# Design review: a nanobody against a Chitinophagaceae phosphoribosylpyrophosphate synthetase

Target sequence, possibly a single domain of the enzyme: MKNYQTLADAVVDLEKRGYQENFEEEEFCLYCRDLRLRLPAEEFSVDEVYRFENDASTGDNAVLYAISSSFGIKGIKVDAVEP

Starting nanobody (VHH): QVQLQESGGGLVQAGGSLRLSCAASGSIGIIEQMGWYRQAPGKQRELVAAITIGDVIVYANSVKGRFTISRDNAANTVYLQMNSLKPEDTAVYYCNVFILEEGGRIEEYWGQGTQVTVSS

Residues are numbered sequentially along each chain, without an antibody numbering scheme. The site centers on a target strand running from Arg36 to Pro40, with Ile73 and the loop residues Leu35, Ser70 and Phe71 nearby. It offers positively charged arginines, nonpolar side chains and backbone groups available for hydrogen bonds.

In the starting nanobody, Glu32 of CDR1 forms a salt bridge with target Arg36. Gln33 hydrogen-bonds to the backbone of target Arg38 and lies against that residue, as do Phe98 and Ile106 of CDR3. In CDR2, Thr52, Val56 and Val58 cover target Leu35, Leu37 and Phe71. From the framework, Tyr37 and Leu47 meet target Pro40, Leu47 also reaches target Phe71, and Asn61 hydrogen-bonds to the backbone of target Ser70.

Every structure and outcome here is computed, and none has been tested by experiment. Each candidate is built on, and compared with, the best design so far, called the template.

## 1. V56S/Y59F/I106K

V56S/Y59F/I106K scores far below the starting template, and no reliable binding mode emerges. Ser56 offers less nonpolar surface to target Leu35 than valine, while Lys106 brings a positive charge to a position beside target Arg38. Either could be costly. The Tyr59 replacement affects only a marginal contact with target Phe71.

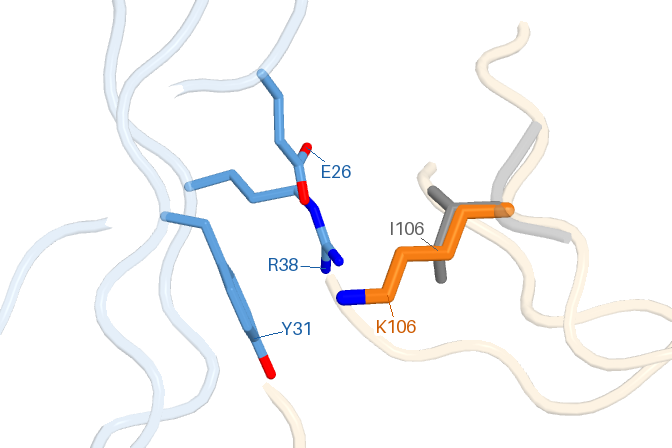
I106K is laid onto the template's pose near target Glu26, Tyr31 and Arg38, with the old side chain gray, the new one orange and target residues blue. Only one of the repeated predictions is pictured each time, with dashes for its possible hydrogen bonds; the text goes by what most predictions agree on, which may be fewer bonds.

## 2. E32S/T52P/I53L/V58I

With E32S/T52P/I53L/V58I, predicted affinity decreases sharply, and the nanobody cannot be placed with confidence. Serine cannot keep Glu32's salt bridge to target Arg36, and proline at 52 may distort CDR2 where it meets target Leu37. The conservative replacements at 53 and 58 cannot be judged separately.

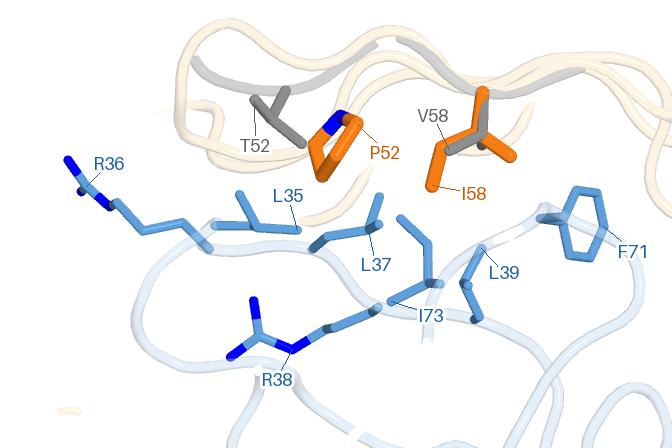
V58I and T52P are overlaid on the template's pose beside target Leu35, Leu37 and Phe71.

## 3. T52P/V56H/V58F/F98M

T52P/V56H/V58F/F98M is predicted to destabilize the complex severely, leaving its geometry uncertain. All four positions make packing contacts in the template. Rings replacing the two valines may crowd target Leu35, Leu37 and Phe71, and Met98 gives up the aromatic face next to target Arg38.

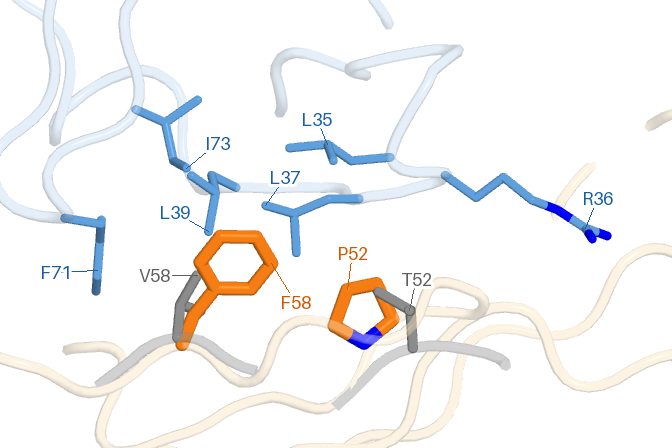
V58F and T52P are superimposed on the template's pose near target Leu37, Phe71 and Ile73.

## 4. T52N/G54D/G103S

Predicted affinity increases with T52N/G54D/G103S, and this candidate becomes the template. Asn52 keeps threonine's contact with target Leu37 and adds hydrogen bonds to the backbone of target Leu35 and Arg36. Its short amide, able to both donate and accept, suits an exposed stretch of backbone.

Asp54 forms a salt bridge with target Arg36 where glycine made no lasting contact, and the binder's Val56 now reaches target Leu37. Position 103 in CDR3 has no stable contact before or after. The new CDR2 interactions are the likely source of the gain, though their shares are unknown.

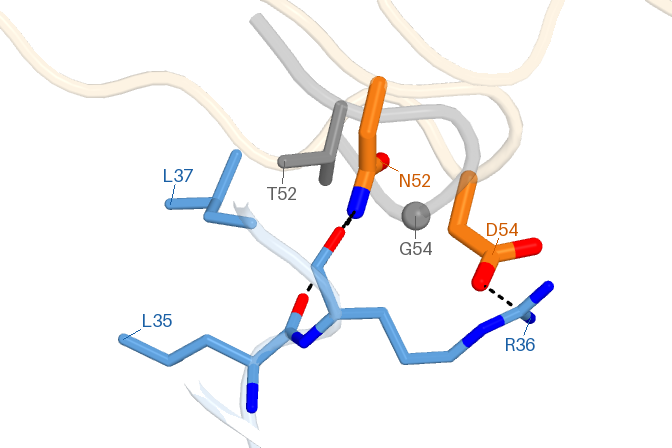
T52N and G54D are shown with target Leu35, Arg36 and Leu37.

## 5. Q33I/D54W/I106W

Q33I/D54W/I106W scores well below the new template and yields no dependable pose. Trp54 cannot form aspartate's salt bridge to target Arg36. Around target Arg38, Ile33 removes a polar amide and Trp106 adds considerable bulk, so the extra hydrophobic surface probably fits poorly here.

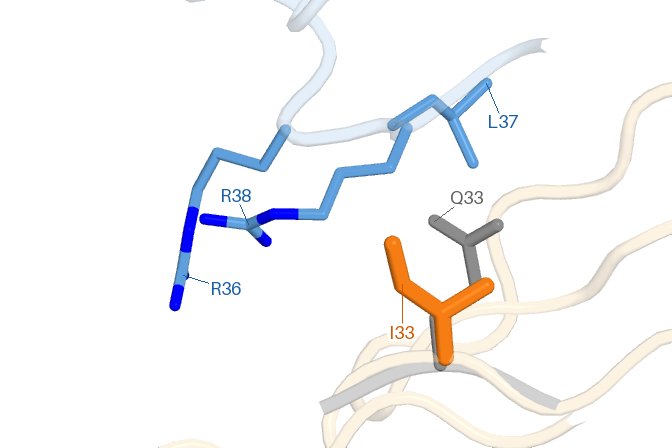
Q33I is laid onto the template's pose beside target Arg36, Leu37 and Arg38.

## 6. Q33N/N52L/D54Q/Y59L

A large decrease in predicted affinity follows Q33N/N52L/D54Q/Y59L, with no trustworthy model of the complex. Leucine's side chain cannot hydrogen-bond as Asn52 can, Gln54 lacks the charge that pairs with target Arg36, and Asn33 may be too short to reach the backbone of target Arg38. Several polar anchors are at risk together.

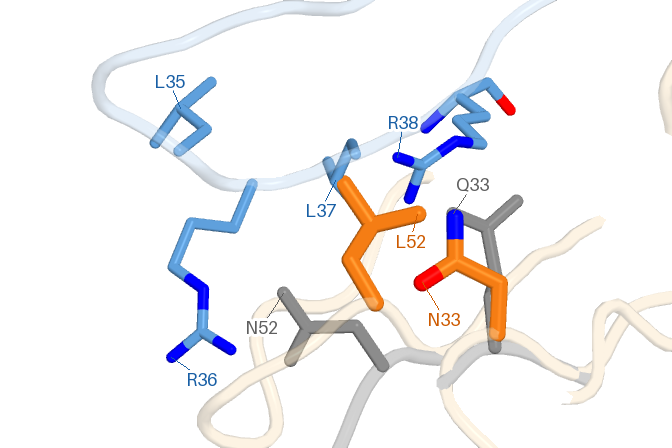
N52L and Q33N are overlaid on the template's pose along target Leu35 to Arg38.

## 7. Q33E/N52M/D54Q/F98Q

Q33E/N52M/D54Q/F98Q is predicted to destabilize the complex greatly, and its placement is unresolved. CDR2 again loses both the amide at 52 and the charge at 54. Glu33 might seem a natural partner for target Arg38, but any attraction is evidently insufficient alongside these losses and the removal of the Phe98 ring.

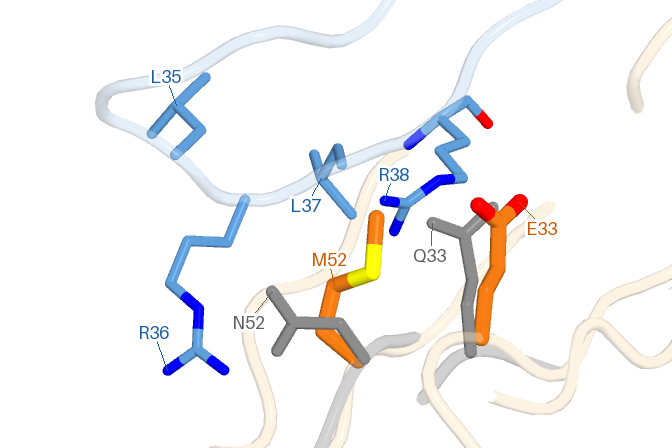
N52M and Q33E are superimposed on the template's pose next to target Leu35 to Arg38.

## 8. D55G/I57T/E102P/I106V

D55G/I57T/E102P/I106V is predicted to stabilize the complex, and all four replacements carry forward into the template. Val106 stays against target Arg38 despite being smaller than isoleucine. Thr57 just grazes target Leu37, and positions 55 and 102 have no lasting target contact in either form.

The unchanged binder residues shift: Glu32 moves its salt bridge from target Arg36 to Arg38, Gln33 gains contact with target Leu37, and Val56 trades target Leu37 for Leu35. Each of the two arginines now has its own acidic partner. Glycine's flexibility and proline's rigidity may help the loops settle this way, but the contacts do not identify the responsible replacement.

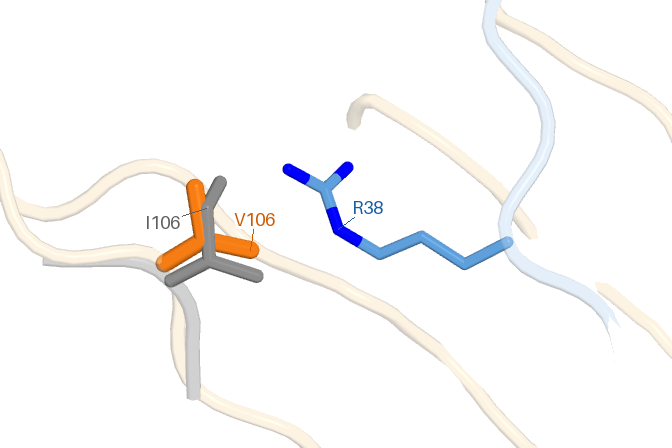
I106V is shown beside target Arg38.

## 9. N52R/V56Y/T57M

N52R/V56Y/T57M scores far below this template. Arg52 keeps the hydrogen bond to the backbone of target Leu35, but loses the one to target Arg36 and the packing on target Leu37. It instead lies against both Leu35 and Arg36, where the like charge probably repels it. Tyr56 still meets target Leu35, and Met57 loses threonine's faint contact. A new contact between binder Phe98 and target Cys29 does not compensate.

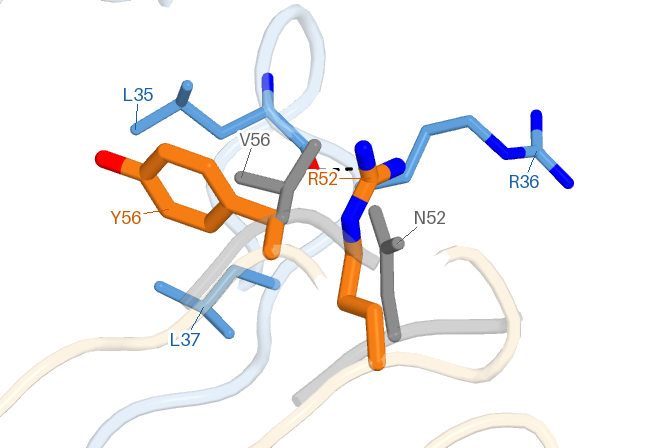
N52R and V56Y appear with target Leu35, Arg36 and Leu37.

## 10. Q33E/I51F/N52D/Y59F

For Q33E/I51F/N52D/Y59F, predicted affinity decreases steeply and no convincing pose is found. Both amide-to-acid replacements preserve shape but remove a hydrogen-bond donor next to the target backbone, which may matter more than attraction to the arginines. Phe51 also enlarges a residue that only skims target Leu37 and could disturb the base of CDR2.

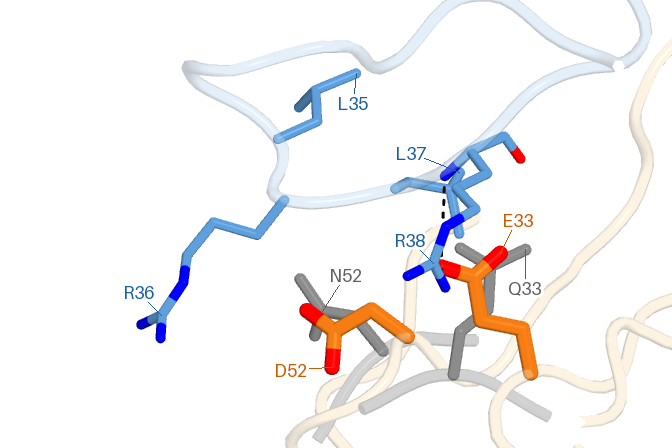
Q33E and N52D are drawn alongside target Leu35 to Arg38.

## 11. E32Y/A50F/I51T/D54T

E32Y/A50F/I51T/D54T is predicted to destabilize the complex strongly, with no settled binding mode. It removes the acidic partners of both target Arg36 and Arg38. Phe50 also puts a large ring where alanine lightly touches target Leu37, so crowding may add to the lost charge pairing.

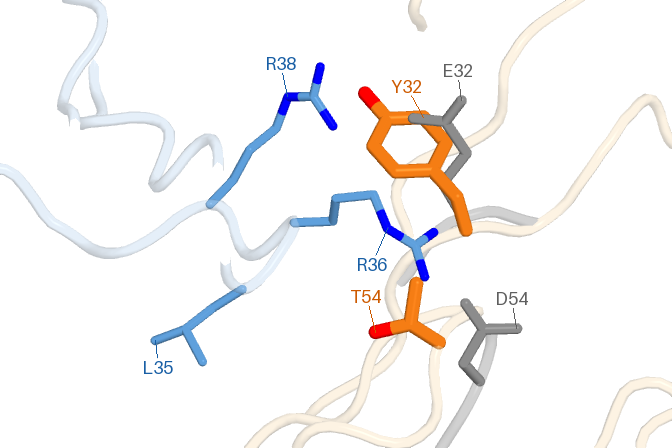
E32Y and D54T are laid onto the template's pose near target Leu35, Arg36 and Arg38.

## 12. E32D/Q33E/V56I/F98D

The E32D/Q33E/V56I/F98D candidate scores far below the template, although many contacts survive. Asp32 keeps the salt bridge to target Arg38, Glu33 keeps glutamine's packing and backbone hydrogen bond, and Ile56 still meets target Leu35. Binder Lys64 even gains a hydrogen bond to the backbone of target Phe71.

The visible loss is in CDR3, where Asp98 hardly reaches target Arg38 and Val106 loses contact with it. An arginine has a flat head and an aliphatic stem to cover, and clustered acids probably serve it less well than one acid with nonpolar neighbors.

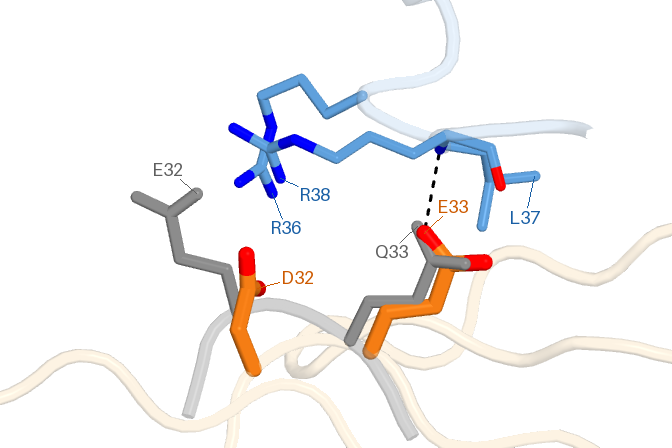
Q33E and E32D are shown with target Arg36, Leu37 and Arg38.

## 13. E32M/D54E/F98Y

Predicted affinity decreases with E32M/D54E/F98Y. Glu54 preserves the salt bridge to target Arg36 and Tyr98 preserves the packing on target Arg38. Met32, however, makes no stable contact, and binder Val56 slips off target Leu35. The lost salt bridge at 32 is a plausible cause, though the two conservative replacements may also contribute.

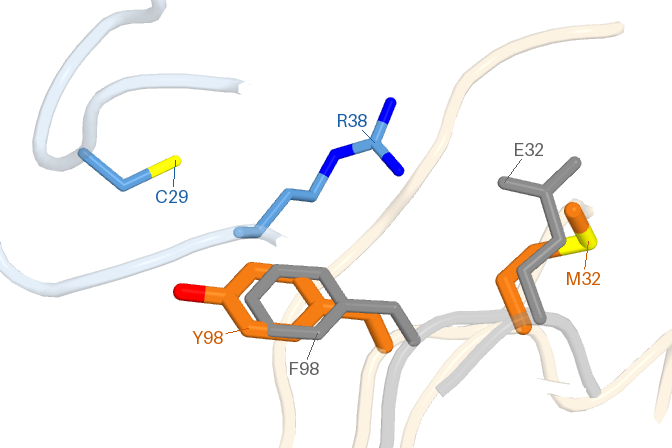
F98Y and E32M appear near target Cys29 and Arg38.

## 14. Q33F/I53E/F98E

Q33F/I53E/F98E scores far beneath the template, and the model cannot position it reliably. Phe33 has no side-chain group to hydrogen-bond with the backbone of target Arg38, while Glu98 replaces the ring lying against that residue. An added acid at 53, on the fringe of target Arg36, does not rescue the combination.

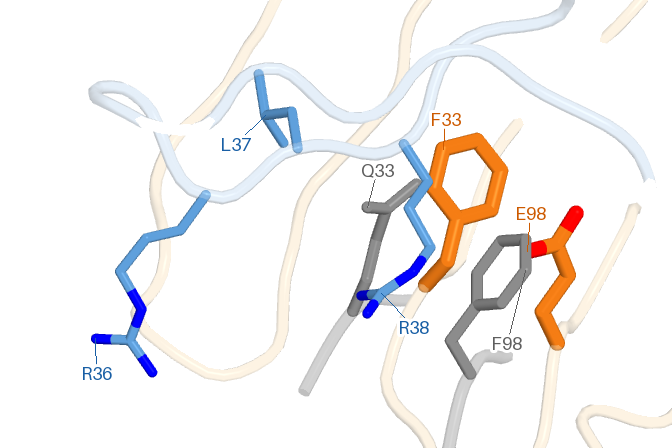
Q33F and F98E are drawn beside target Arg36, Leu37 and Arg38.

## 15. E32W/Q33D/V58I/F98Q

E32W/Q33D/V58I/F98Q brings a large decrease in predicted affinity and an indeterminate pose. Three partners of target Arg38 change at once: the acid at 32, the amide at 33 and the ring at 98. That could explain the result without Ile58, which adds one carbon at a position facing target Leu37 and Phe71.

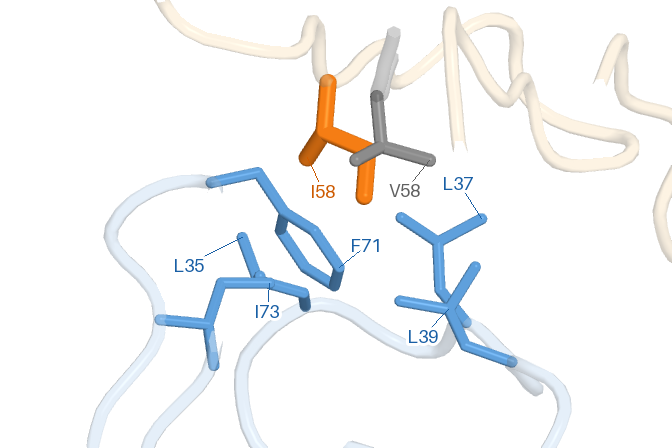
V58I is shown among target Leu37, Leu39, Phe71 and Ile73.

## 16. E32W/T57F/Y59M

E32W/T57F/Y59M is predicted to destabilize the complex. Trp32 lies against target Arg36 in place of glutamate's salt bridge to target Arg38. Phe57 and Met59 remain as peripheral as their predecessors, brushing target Leu37 and Phe71 respectively. Position 32 is the only clear contact change, suggesting that aromatic packing there is worth less than the charge pair.

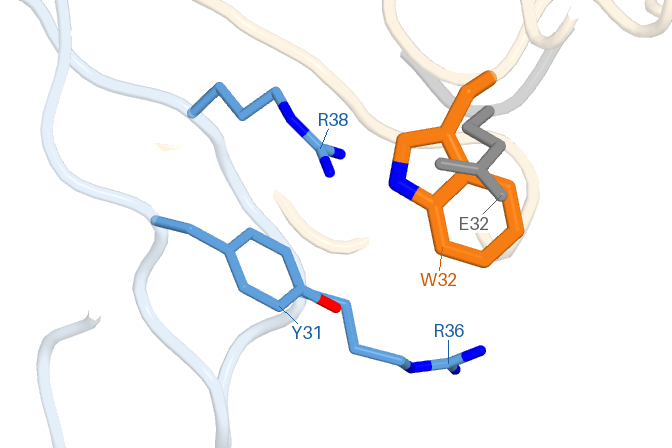
E32W is shown with target Tyr31, Arg36 and Arg38.

## 17. N52Q/I53Y/D54E/F98E

With N52Q/I53Y/D54E/F98E, predicted affinity decreases greatly. Gln52 retains contact with target Leu37 and the backbone hydrogen bond to target Leu35, but misses the one to target Arg36, suggesting that the amide's reach matters. Tyr53 loses isoleucine's slight touch on target Arg36, while Glu54 keeps the salt bridge. Glu98 lies against target Arg38 without forming a salt bridge, and binder Glu32 loses its own.

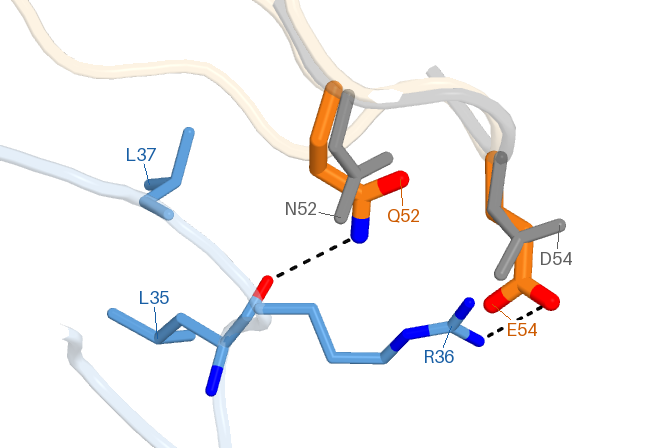
N52Q and D54E appear beside target Leu35, Arg36 and Leu37.

## 18. E32T/I51W/D54Q

E32T/I51W/D54Q scores far below the template. Both salt bridges disappear: Thr32 has no stable contact, and neutral Gln54 merely rests against target Arg36. Trp51 gains nothing from its size and loses the light contact with target Leu37. Binder Val58 also leaves target Phe71, and binder Glu46 comes close to the like charge of target Glu43, hinting at a shifted pose.

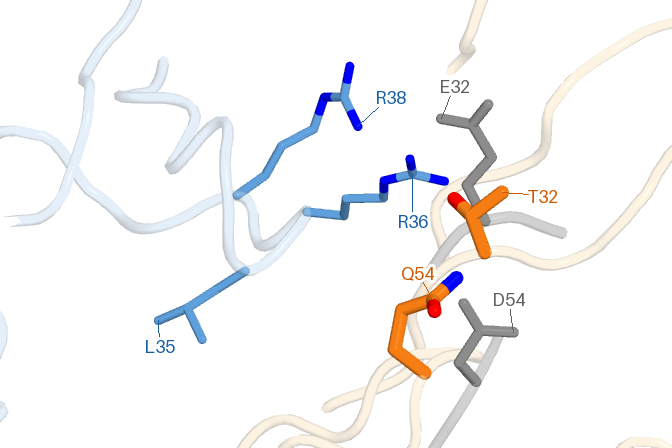
D54Q and E32T are shown near target Leu35, Arg36 and Arg38.

## The resulting design

The best design is candidate 8, which carries T52N/G54D/D55G/I57T/E102P/G103S/I106V. Its predicted affinity is far above that of the starting nanobody, although the modelled interface is only moderately certain.

Final sequence: QVQLQESGGGLVQAGGSLRLSCAASGSIGIIEQMGWYRQAPGKQRELVAAINIDGVTVYANSVKGRFTISRDNAANTVYLQMNSLKPEDTAVYYCNVFILEPSGRVEEYWGQGTQVTVSS

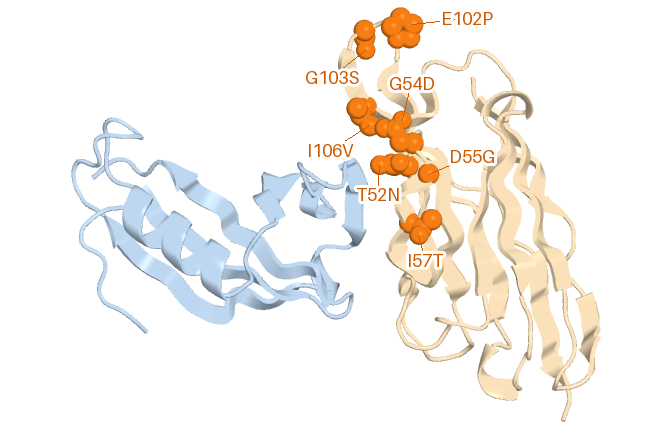
The whole final complex has the target in pale blue, the binder in pale orange and the side chains that differ from the start as orange spheres.

## What this target wants from a binder

Every candidate combines replacements, so preferences at single positions are inferences. The predictions favor one acidic partner for each interface arginine, with binder Glu32 on target Arg38 and Asp54 on target Arg36. They also favor neutral amides along the target backbone: Asn52 for Leu35 and Arg36, and Gln33 for Arg38. Framework Asn61 adds a bond to the backbone of target Ser70, but was never varied.

Nonpolar side chains complete the favored interface. Binder Phe98 and a compact aliphatic residue such as Val106 cover target Arg38. Binder Val56 meets target Leu35, Val58 meets target Leu37 and Phe71, and the unvaried Leu47 meets target Pro40 and Phe71. Positions with little contact, such as 55, 57 and 102, may offer room to tune the loops.

The predictions argue against removing either salt bridge, placing positive charge beside the arginines, or trading the amides and the Phe98 ring for more acids. They also give no support to bulky rings at binder positions 50, 51, 56, 58 or 106.